Mutating an antibody Fv against a DUF402 protein

The target is a DUF402 domain-containing protein from Chloroflexota, possibly a single domain of it: MIASGEWNRHPELTDYRAEWLSDLLVERATCAPNAAVRRINHYIVAAPGYIWFRFWLANGQHVIEKYFDNLGRVIGMYARIGMALPHRGRGFTMLNLLLGLWITEDARVTVLHEEEFDEAVKTGIISPVEAEHAEQQIRELTLAIAGRRYPPPIVRNLALMTPDHDVA

The starting antibody Fv: VH: EVQLVQSGAEVKKPGESLKISCKGSGYDFDDRYLGWVRQMPGEGLEWLGIIYPDDNITKYSPSFQGQVTISVDKSINTAYLHWSSLKASDTAMYFCAREKLFYTPPGPRPYGFDPWGQGTLVTVSS VL: EIQMTQSPSTLSASVGDRVTITCRASQSILRFLAWYQQKPGKAPKLLIYKASNRLSGVPSRFSASGSGTEFTLTISGLQPDDFATYYCQQDLYLPFAFGQGTKVEIK

In silico complex, binder last:
Amino acid sequence: MIASGEWNRHPELTDYRAEWLSDLLVERATCAPNAAVRRINHYIVAAPGYIWFRFWLANGQHVIEKYFDNLGRVIGMYARIGMALPHRGRGFTMLNLLLGLWITEDARVTVLHEEEFDEAVKTGIISPVEAEHAEQQIRELTLAIAGRRYPPPIVRNLALMTPDHDVA
Amino acid sequence: EVQLVQSGAEVKKPGESLKISCKGSGYDFDDRYLGWVRQMPGEGLEWLGIIYPDDNITKYSPSFQGQVTISVDKSINTAYLHWSSLKASDTAMYFCAREKLFYTPPGPRPYGFDPWGQGTLVTVSS
Amino acid sequence: EIQMTQSPSTLSASVGDRVTITCRASQSILRFLAWYQQKPGKAPKLLIYKASNRLSGVPSRFSASGSGTEFTLTISGLQPDDFATYYCQQDLYLPFAFGQGTKVEIK
């Protein structure tokens, strides 16, 4: 499960903000001074002062995160693979299907978490229908990224200069 | 019967233009990716690019970007591969191929390419 | 661009033999791998889709397996019709790269 607002309760994050932009939700948080170093595809994406963005696109059907270092330089993006769940009120929840795409600034793409995904399918945690959805969503995104139709401009063009602006 | 029928063999000189064709029948031409593949004499298969005929969105392999143009005429269910100025190194067999769909829950899924056209031999020599 | 490497490049075999062709991807392509058979002067034919599934009409002596970066095509009980060149192709990342091919020749 991945849910909007969870970063507001995360002990290693601070300065949580969320903004509704027409048909999408943008969340932002800053890694606290006590934040542990964390990596995605060998890139450091969490350390003190690092900045996280999460975009809920297409009414919560697509989740993509954008990571910045403590100087506001782009590290990369991570597209999470899953299925939008029913929600009440303002917010989104996604069934996490484990696979994800790491996307570099030069648009190189790497699929991640295949071993965890395969184990989840083998043990029945992920159903055959959910597995087909996950694999097809991956392929749709790789084609869209190659054609520069994904991520959308609001994600792709987001840039920070410490302390030049915040999305609120 | 689903078929892709390609135009006949071409013999050309360097610097000439050429457009070869691939006509689809027996399926909804507008609703399937169609791709072009090159095979140089005695060599393997090389992917050139694909087009989705309904919206004309085209994606090229980086090594072929700017060297050929892929297009469609939806009114006659035909895809084209076009050179504005041929080079001797363009001598090859050229195939078109259609994205293969498999109908599984929750809906159709593309895997691989089938059918293929019969090929068009293009020879470019002085 | 994903590099697809086939081995061996050429394979000599007799009718009735079991042959195995290997395809390696430079990064994970999940199960987005197809196998094609091509005879001289002819278009390739799709044999296997999604790494392991035979296309309708493909003889059961063809089998395939793999995921991630390592894939195999096996022909059990080679027949005269099976002497051809075989290509793997990944269809996850553009460009949909092919392996360089494996020619299966009569010994």

The site was largely helical, running from the charged Glu132, Glu135 and Arg139 to the nonpolar Leu143 and Ala146, beside Leu99, Glu114 and a strand bearing Val109 and Val111. Antibody residues are marked HC (heavy chain) or LC (light chain) and numbered sequentially along each chain; unmarked residues are the target's. All structures and outcomes here were computed, and none was measured. Each round was compared with the reference, the best design up to that point.

1. HC Arg109 to Gln with LC Tyr93 to Phe gave a better predicted binder, which became the reference. In CDR-H3, HC Gln109 kept the contact with Gln136 and also reached Glu132. In CDR-L3, LC Phe93 still lay against Val109 and Thr142 but gave up tyrosine's hydrogen bond to the Val111 backbone, suggesting that the ring mattered more than its hydroxyl.

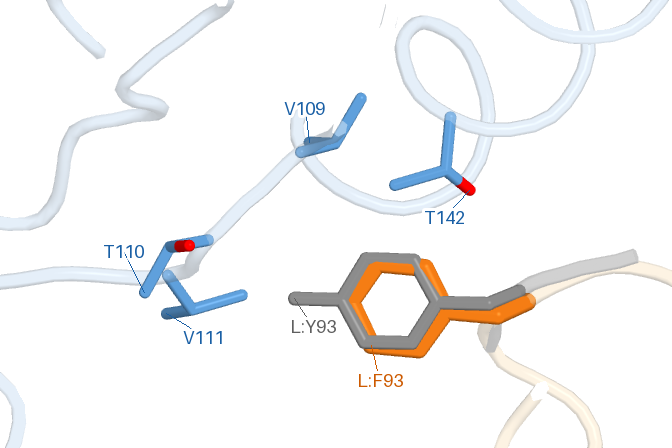
LC Tyr93 to Phe beside Val109, Thr110, Val111 and Thr142, with the old side chain gray, the new one orange and target residues blue. Throughout, dashed lines are the polar contacts of just the one model drawn; the text counts only contacts that most of the models share.

2. HC Gln109 to Phe and LC Phe32 to Ser were computed to be strongly unfavorable and were dropped. HC Phe109 met the same polar neighbors, Glu132 and Gln136. In CDR-L1, LC Ser32 hydrogen-bonded to Arg139, but the ring that had covered Glu135 and Arg139 was gone. Arg139 also traded its salt bridge with HC Glu99 for one with LC Asp91. New polar bonds may have been poor compensation for the ring.

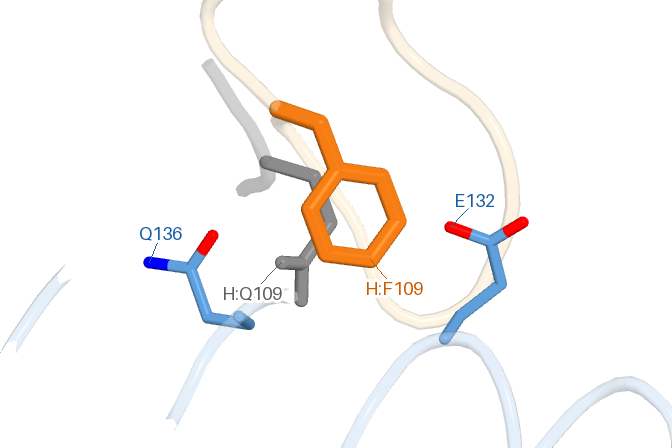
HC Gln109 to Phe, shown with Glu132 and Gln136.

3. With HC Pro106 to Ala and LC Asp91 to Glu, predicted binding was stronger, and both were carried forward. HC Ala106 still touched Glu132, and LC Glu91 kept the backbone hydrogen bond to Arg139. Nearby, HC Gln109 gained a hydrogen bond to Gln136 while HC Pro110 eased off Arg139. Removing a rigid proline may have let CDR-H3 settle differently.

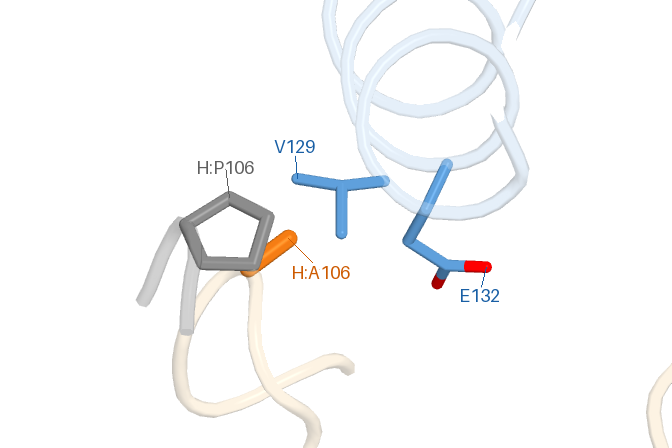
HC Pro106 to Ala near Val129 and Glu132.

4. HC Lys59 to Glu, LC Gln27 to Lys, LC Leu30 to Phe and LC Arg31 to His were together expected to hurt, so the reference stood. HC Glu59 removed a positive charge near Arg149, LC Lys27 kept the bond to the Val109 backbone, and LC His31 gained hydrogen bonds to Asp118 and Glu135. However, LC Phe30 left Val111 and Ile138 for Phe117 and Glu135, and LC Gly68 lost its backbone bond to Glu114. The ring may have fitted this hydrophobic patch less well than leucine.

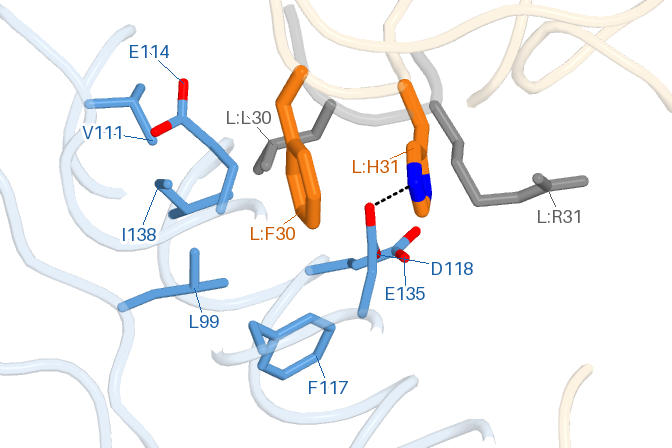
LC Leu30 to Phe and LC Arg31 to His among Val111, Glu114, Phe117, Asp118, Glu135 and Ile138.

5. HC Asp31 to Phe, HC Thr58 to Lys, HC Gln109 to Arg and LC Glu91 to Asp left predicted binding about level and were not kept. The first two positions had no lasting target contact. HC Arg109 replaced a hydrogen bond to Gln136 with a salt bridge to Glu132, perhaps an even trade, and LC Asp91 retained the backbone bond to Arg139.

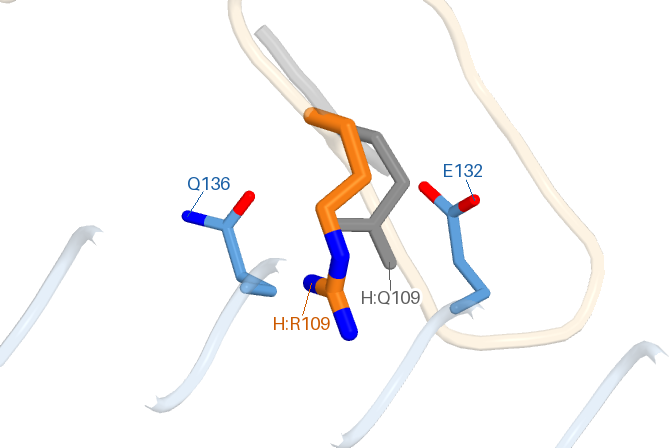
HC Gln109 to Arg beside Glu132 and Gln136.

6. HC Tyr111 to Arg, LC Phe32 to Leu, LC Lys50 to Arg and LC Phe96 to Gln produced a much poorer predicted binder, which was discarded. It could not be placed reliably on the target, so its contacts are unknown. The aromatic residues removed had engaged Glu132, Glu135, Arg139 and Leu143, while LC Lys50 had formed salt bridges with both glutamates. Offering arginines to this acidic patch was apparently not enough.

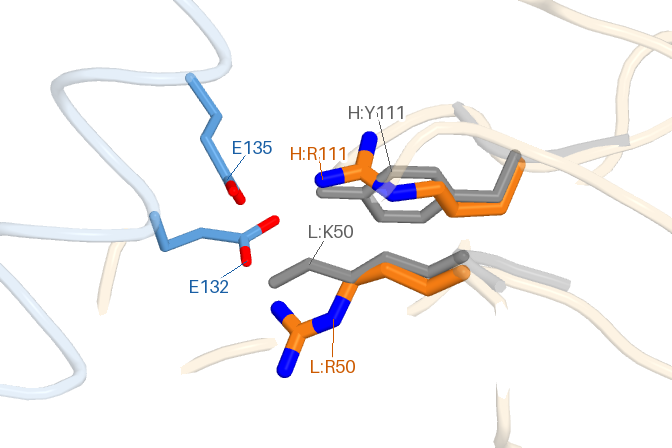
LC Lys50 to Arg and HC Tyr111 to Arg, overlaid on the earlier design's pose near Glu132 and Glu135.

7. The variant with LC Leu30 to Trp and LC Phe32 to Tyr was expected to be a far weaker binder and was set aside. LC Trp30 hydrogen-bonded to Asp118 but, like phenylalanine before it, lost Val111 and Ile138. LC Tyr32 only grazed Glu135, Ile138 and Arg139. The HC Glu99 salt bridge and the heavy chain's hydrogen bonds to Glu132 and Gln136 disappeared as other contacts formed, suggesting that the added bulk shifted the interface.

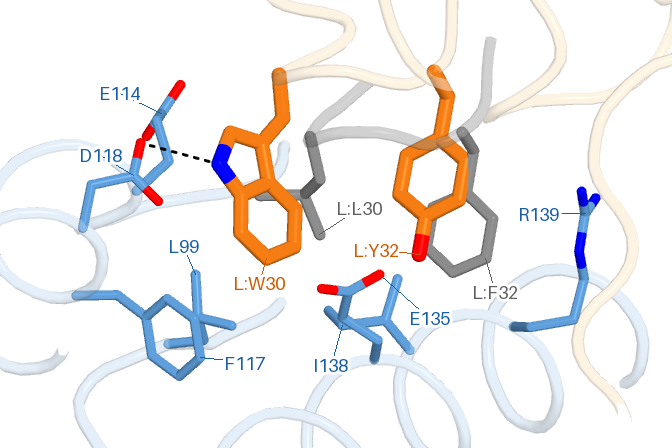
LC Leu30 to Trp and LC Phe32 to Tyr with Leu99, Glu114, Asp118, Glu135, Ile138 and Arg139.

8. Pairing LC Leu30 to Trp with LC Phe32 to Glu made predicted binding much weaker, and the reference held. No dependable binding geometry emerged. Glutamate could in principle pair with Arg139, but it would also sit near the like-charged Glu135, without the broad face of a ring.

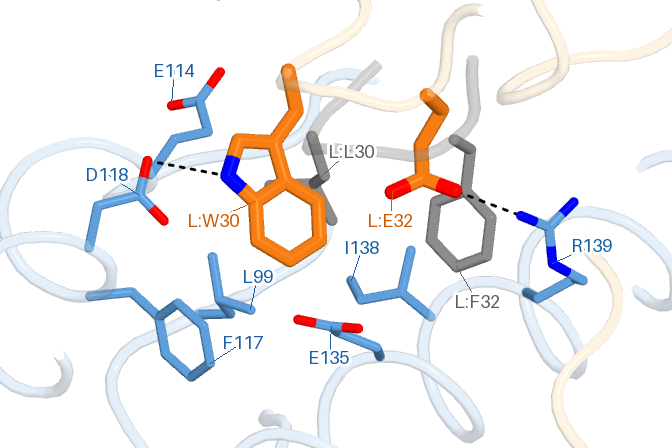
LC Leu30 to Trp and LC Phe32 to Glu with Leu99, Glu114, Asp118, Glu135, Ile138 and Arg139.

9. HC Pro110 to Glu, HC Tyr111 to Met, LC Leu92 to Asp and LC Phe96 to Leu were expected to hurt badly and were rejected. The variant's placement was uncertain. In the reference, LC Leu92 lay across Ile138, Arg139 and Thr142, where burying a charge could be costly. Methionine could not reproduce the HC Tyr111 hydroxyl's bond to Glu132, and LC Leu96 offered Leu143 a smaller partner.

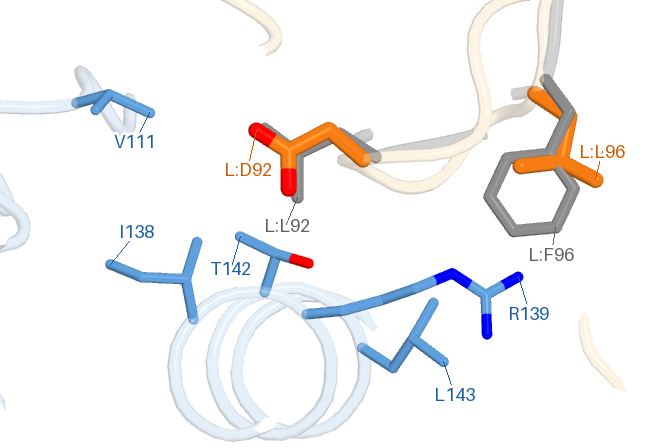
LC Leu92 to Asp and LC Phe96 to Leu, overlaid on the earlier design's pose near Ile138, Arg139, Thr142 and Leu143.

10. HC Asp28 to Ser, HC Tyr33 to Trp, HC Ile57 to Phe and HC Asp114 to Ala were computed to be favorable, giving a new reference. None of these positions had previously held a stable target contact. Now HC Trp33 in CDR-H1 reached Leu143 and HC Phe57 in CDR-H2 rested against Gly147, while the other two stayed out of contact. Larger rings plausibly extended the nonpolar interface, although no mutation was tested alone.

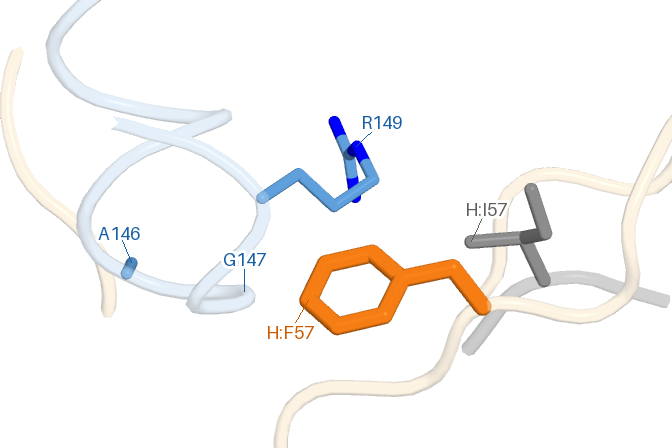
HC Ile57 to Phe near Ala146, Gly147 and Arg149.

11. LC Phe32 to Tyr with LC Leu94 to Ala was a poorer predicted binder and went no further. LC Tyr32 kept the contacts with Glu135 and Arg139 and added a hydrogen bond to the Glu135 backbone. LC Ala94, however, hardly reached Leu143 and Ala146, which leucine had covered, and HC Pro105 lost Pro128 and Val129. Reduced hydrophobic contact may have outweighed the new bond.

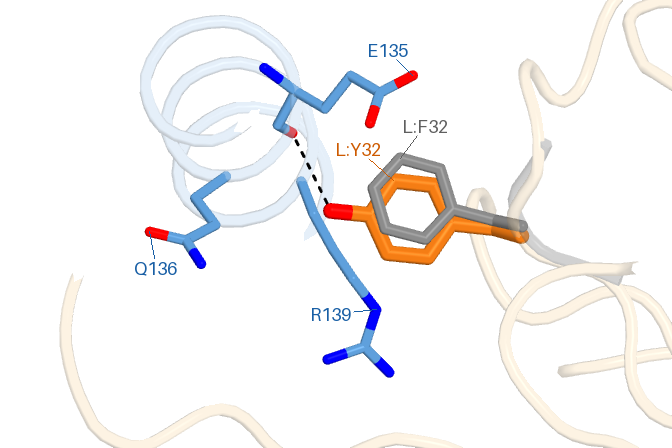
LC Phe32 to Tyr beside Glu135, Gln136 and Arg139.

12. After HC Pro105 to Tyr, HC Pro110 to Gly, LC Leu30 to Met and LC Phe32 to Trp, predicted binding was essentially unchanged, as was the reference. Flexible LC Met30 preserved leucine's contacts and added Glu135, and LC Trp32 stayed against Arg139. HC Tyr105 and HC Gly110 only brushed the target. New bonds from HC Thr104 to Gln136 and LC Glu91 to Arg139 may have offset losses at Pro128, Glu132 and Glu135.

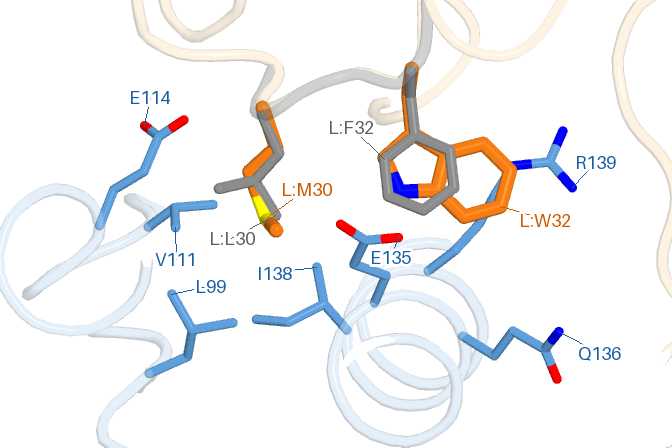
LC Leu30 to Met and LC Phe32 to Trp among Leu99, Val111, Glu114, Glu135, Ile138 and Arg139.

13. Predicted binding was far weaker with HC Pro105 to Phe and LC Ser28 to His, and neither was kept. HC Phe105 still met Pro128 and Val129, and LC His28 still hydrogen-bonded to Glu114. LC Gln27 lost its bond to the Val109 backbone and LC Leu92 slipped off Ile138, but these changes hardly explain so large an effect.

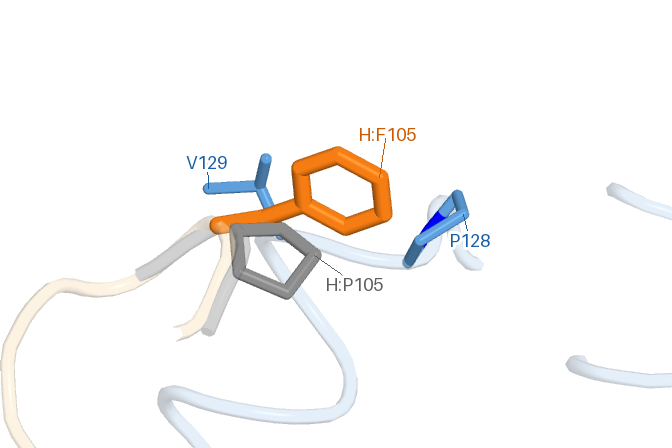
HC Pro105 to Phe next to Pro128 and Val129.

14. LC Ser28 to Phe and LC Leu92 to Ile were computed to be highly unfavorable and were abandoned. LC Phe28 lay against Val111, Glu114 and Glu115 but could not supply serine's hydrogen bond to Glu114. LC Ile92, branched closer to the backbone, kept Ile138 and Thr142 but lost Arg139. CDR-H3 also lost contacts with Pro128, Val129 and Glu132, hinting at a wider shift.

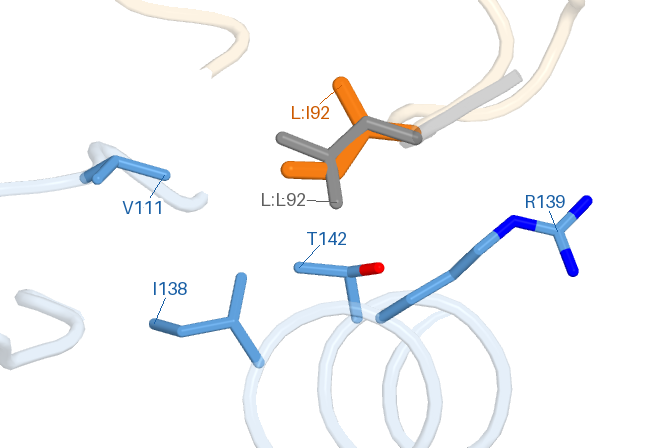
LC Leu92 to Ile with Val111, Ile138, Arg139 and Thr142.

15. HC Leu34 to Phe and LC Glu91 to Asp were expected neither to help nor to hurt, and the reference remained. HC position 34 stayed away from the target. LC Asp91 added a salt bridge to its backbone bond with Arg139, while HC Pro105 lost Pro128. As in round 5, the shorter acid seemed acceptable.

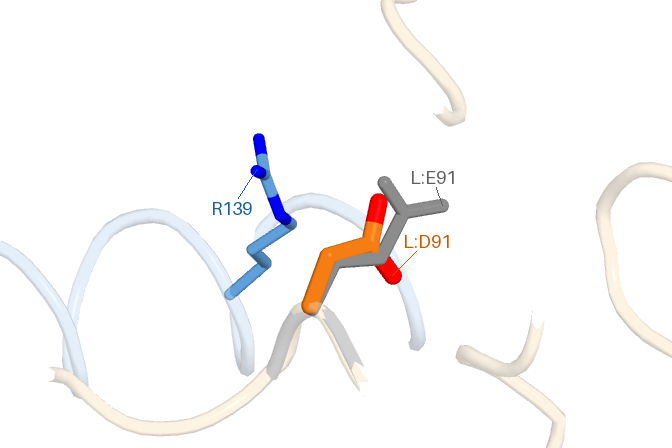
LC Glu91 to Asp beside Arg139.

The best design came from round 10 and retained the mutations of rounds 1 and 3. With a confidently modelled interface, it was expected to be a much stronger binder than the start: VH: EVQLVQSGAEVKKPGESLKISCKGSGYSFDDRWLGWVRQMPGEGLEWLGIIYPDDNFTKYSPSFQGQVTISVDKSINTAYLHWSSLKASDTAMYFCAREKLFYTPAGPQPYGFAPWGQGTLVTVSS VL: EIQMTQSPSTLSASVGDRVTITCRASQSILRFLAWYQQKPGKAPKLLIYKASNRLSGVPSRFSASGSGTEFTLTISGLQPDDFATYYCQQELFLPFAFGQGTKVEIK

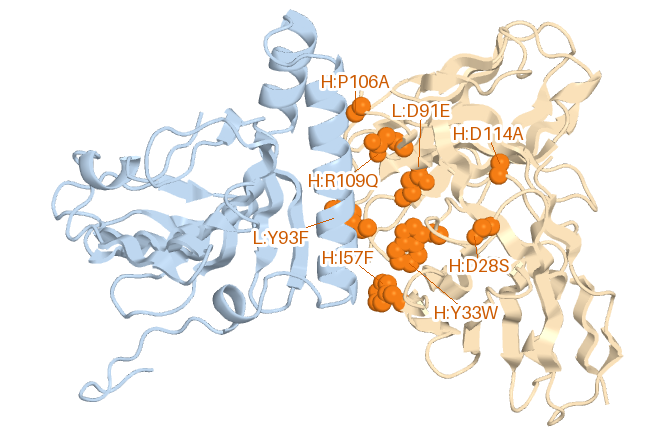
The whole final complex, with the target pale blue, the antibody pale orange and side chains that differ from the start as orange spheres.

Because mutations came in groups, preferences at single positions are inferences. The predictions favored an aromatic ring at LC 32 against Arg139, a leucine or methionine at LC 30 reaching Val111 and Ile138, and a small hydrogen-bonding residue at LC 28 facing Glu114. Along the helix and neighboring strand, they favored hydrophobic cover from LC Leu92, LC Phe93, LC Leu94 and LC Phe96, extended by HC Trp33 and HC Phe57. The best design met the charged residues with HC Glu99 at Arg139 and with LC Arg31, LC Lys50 and HC Tyr111 at Glu132 and Glu135, while either acid served at LC 91.

The predictions argued against rings at LC 30, larger residues at LC 28, removing the ring at LC 32, and shrinking or charging the CDR-L3 hydrophobic residues. An extra hydrogen bond or salt bridge seldom appeared to make up for lost packing.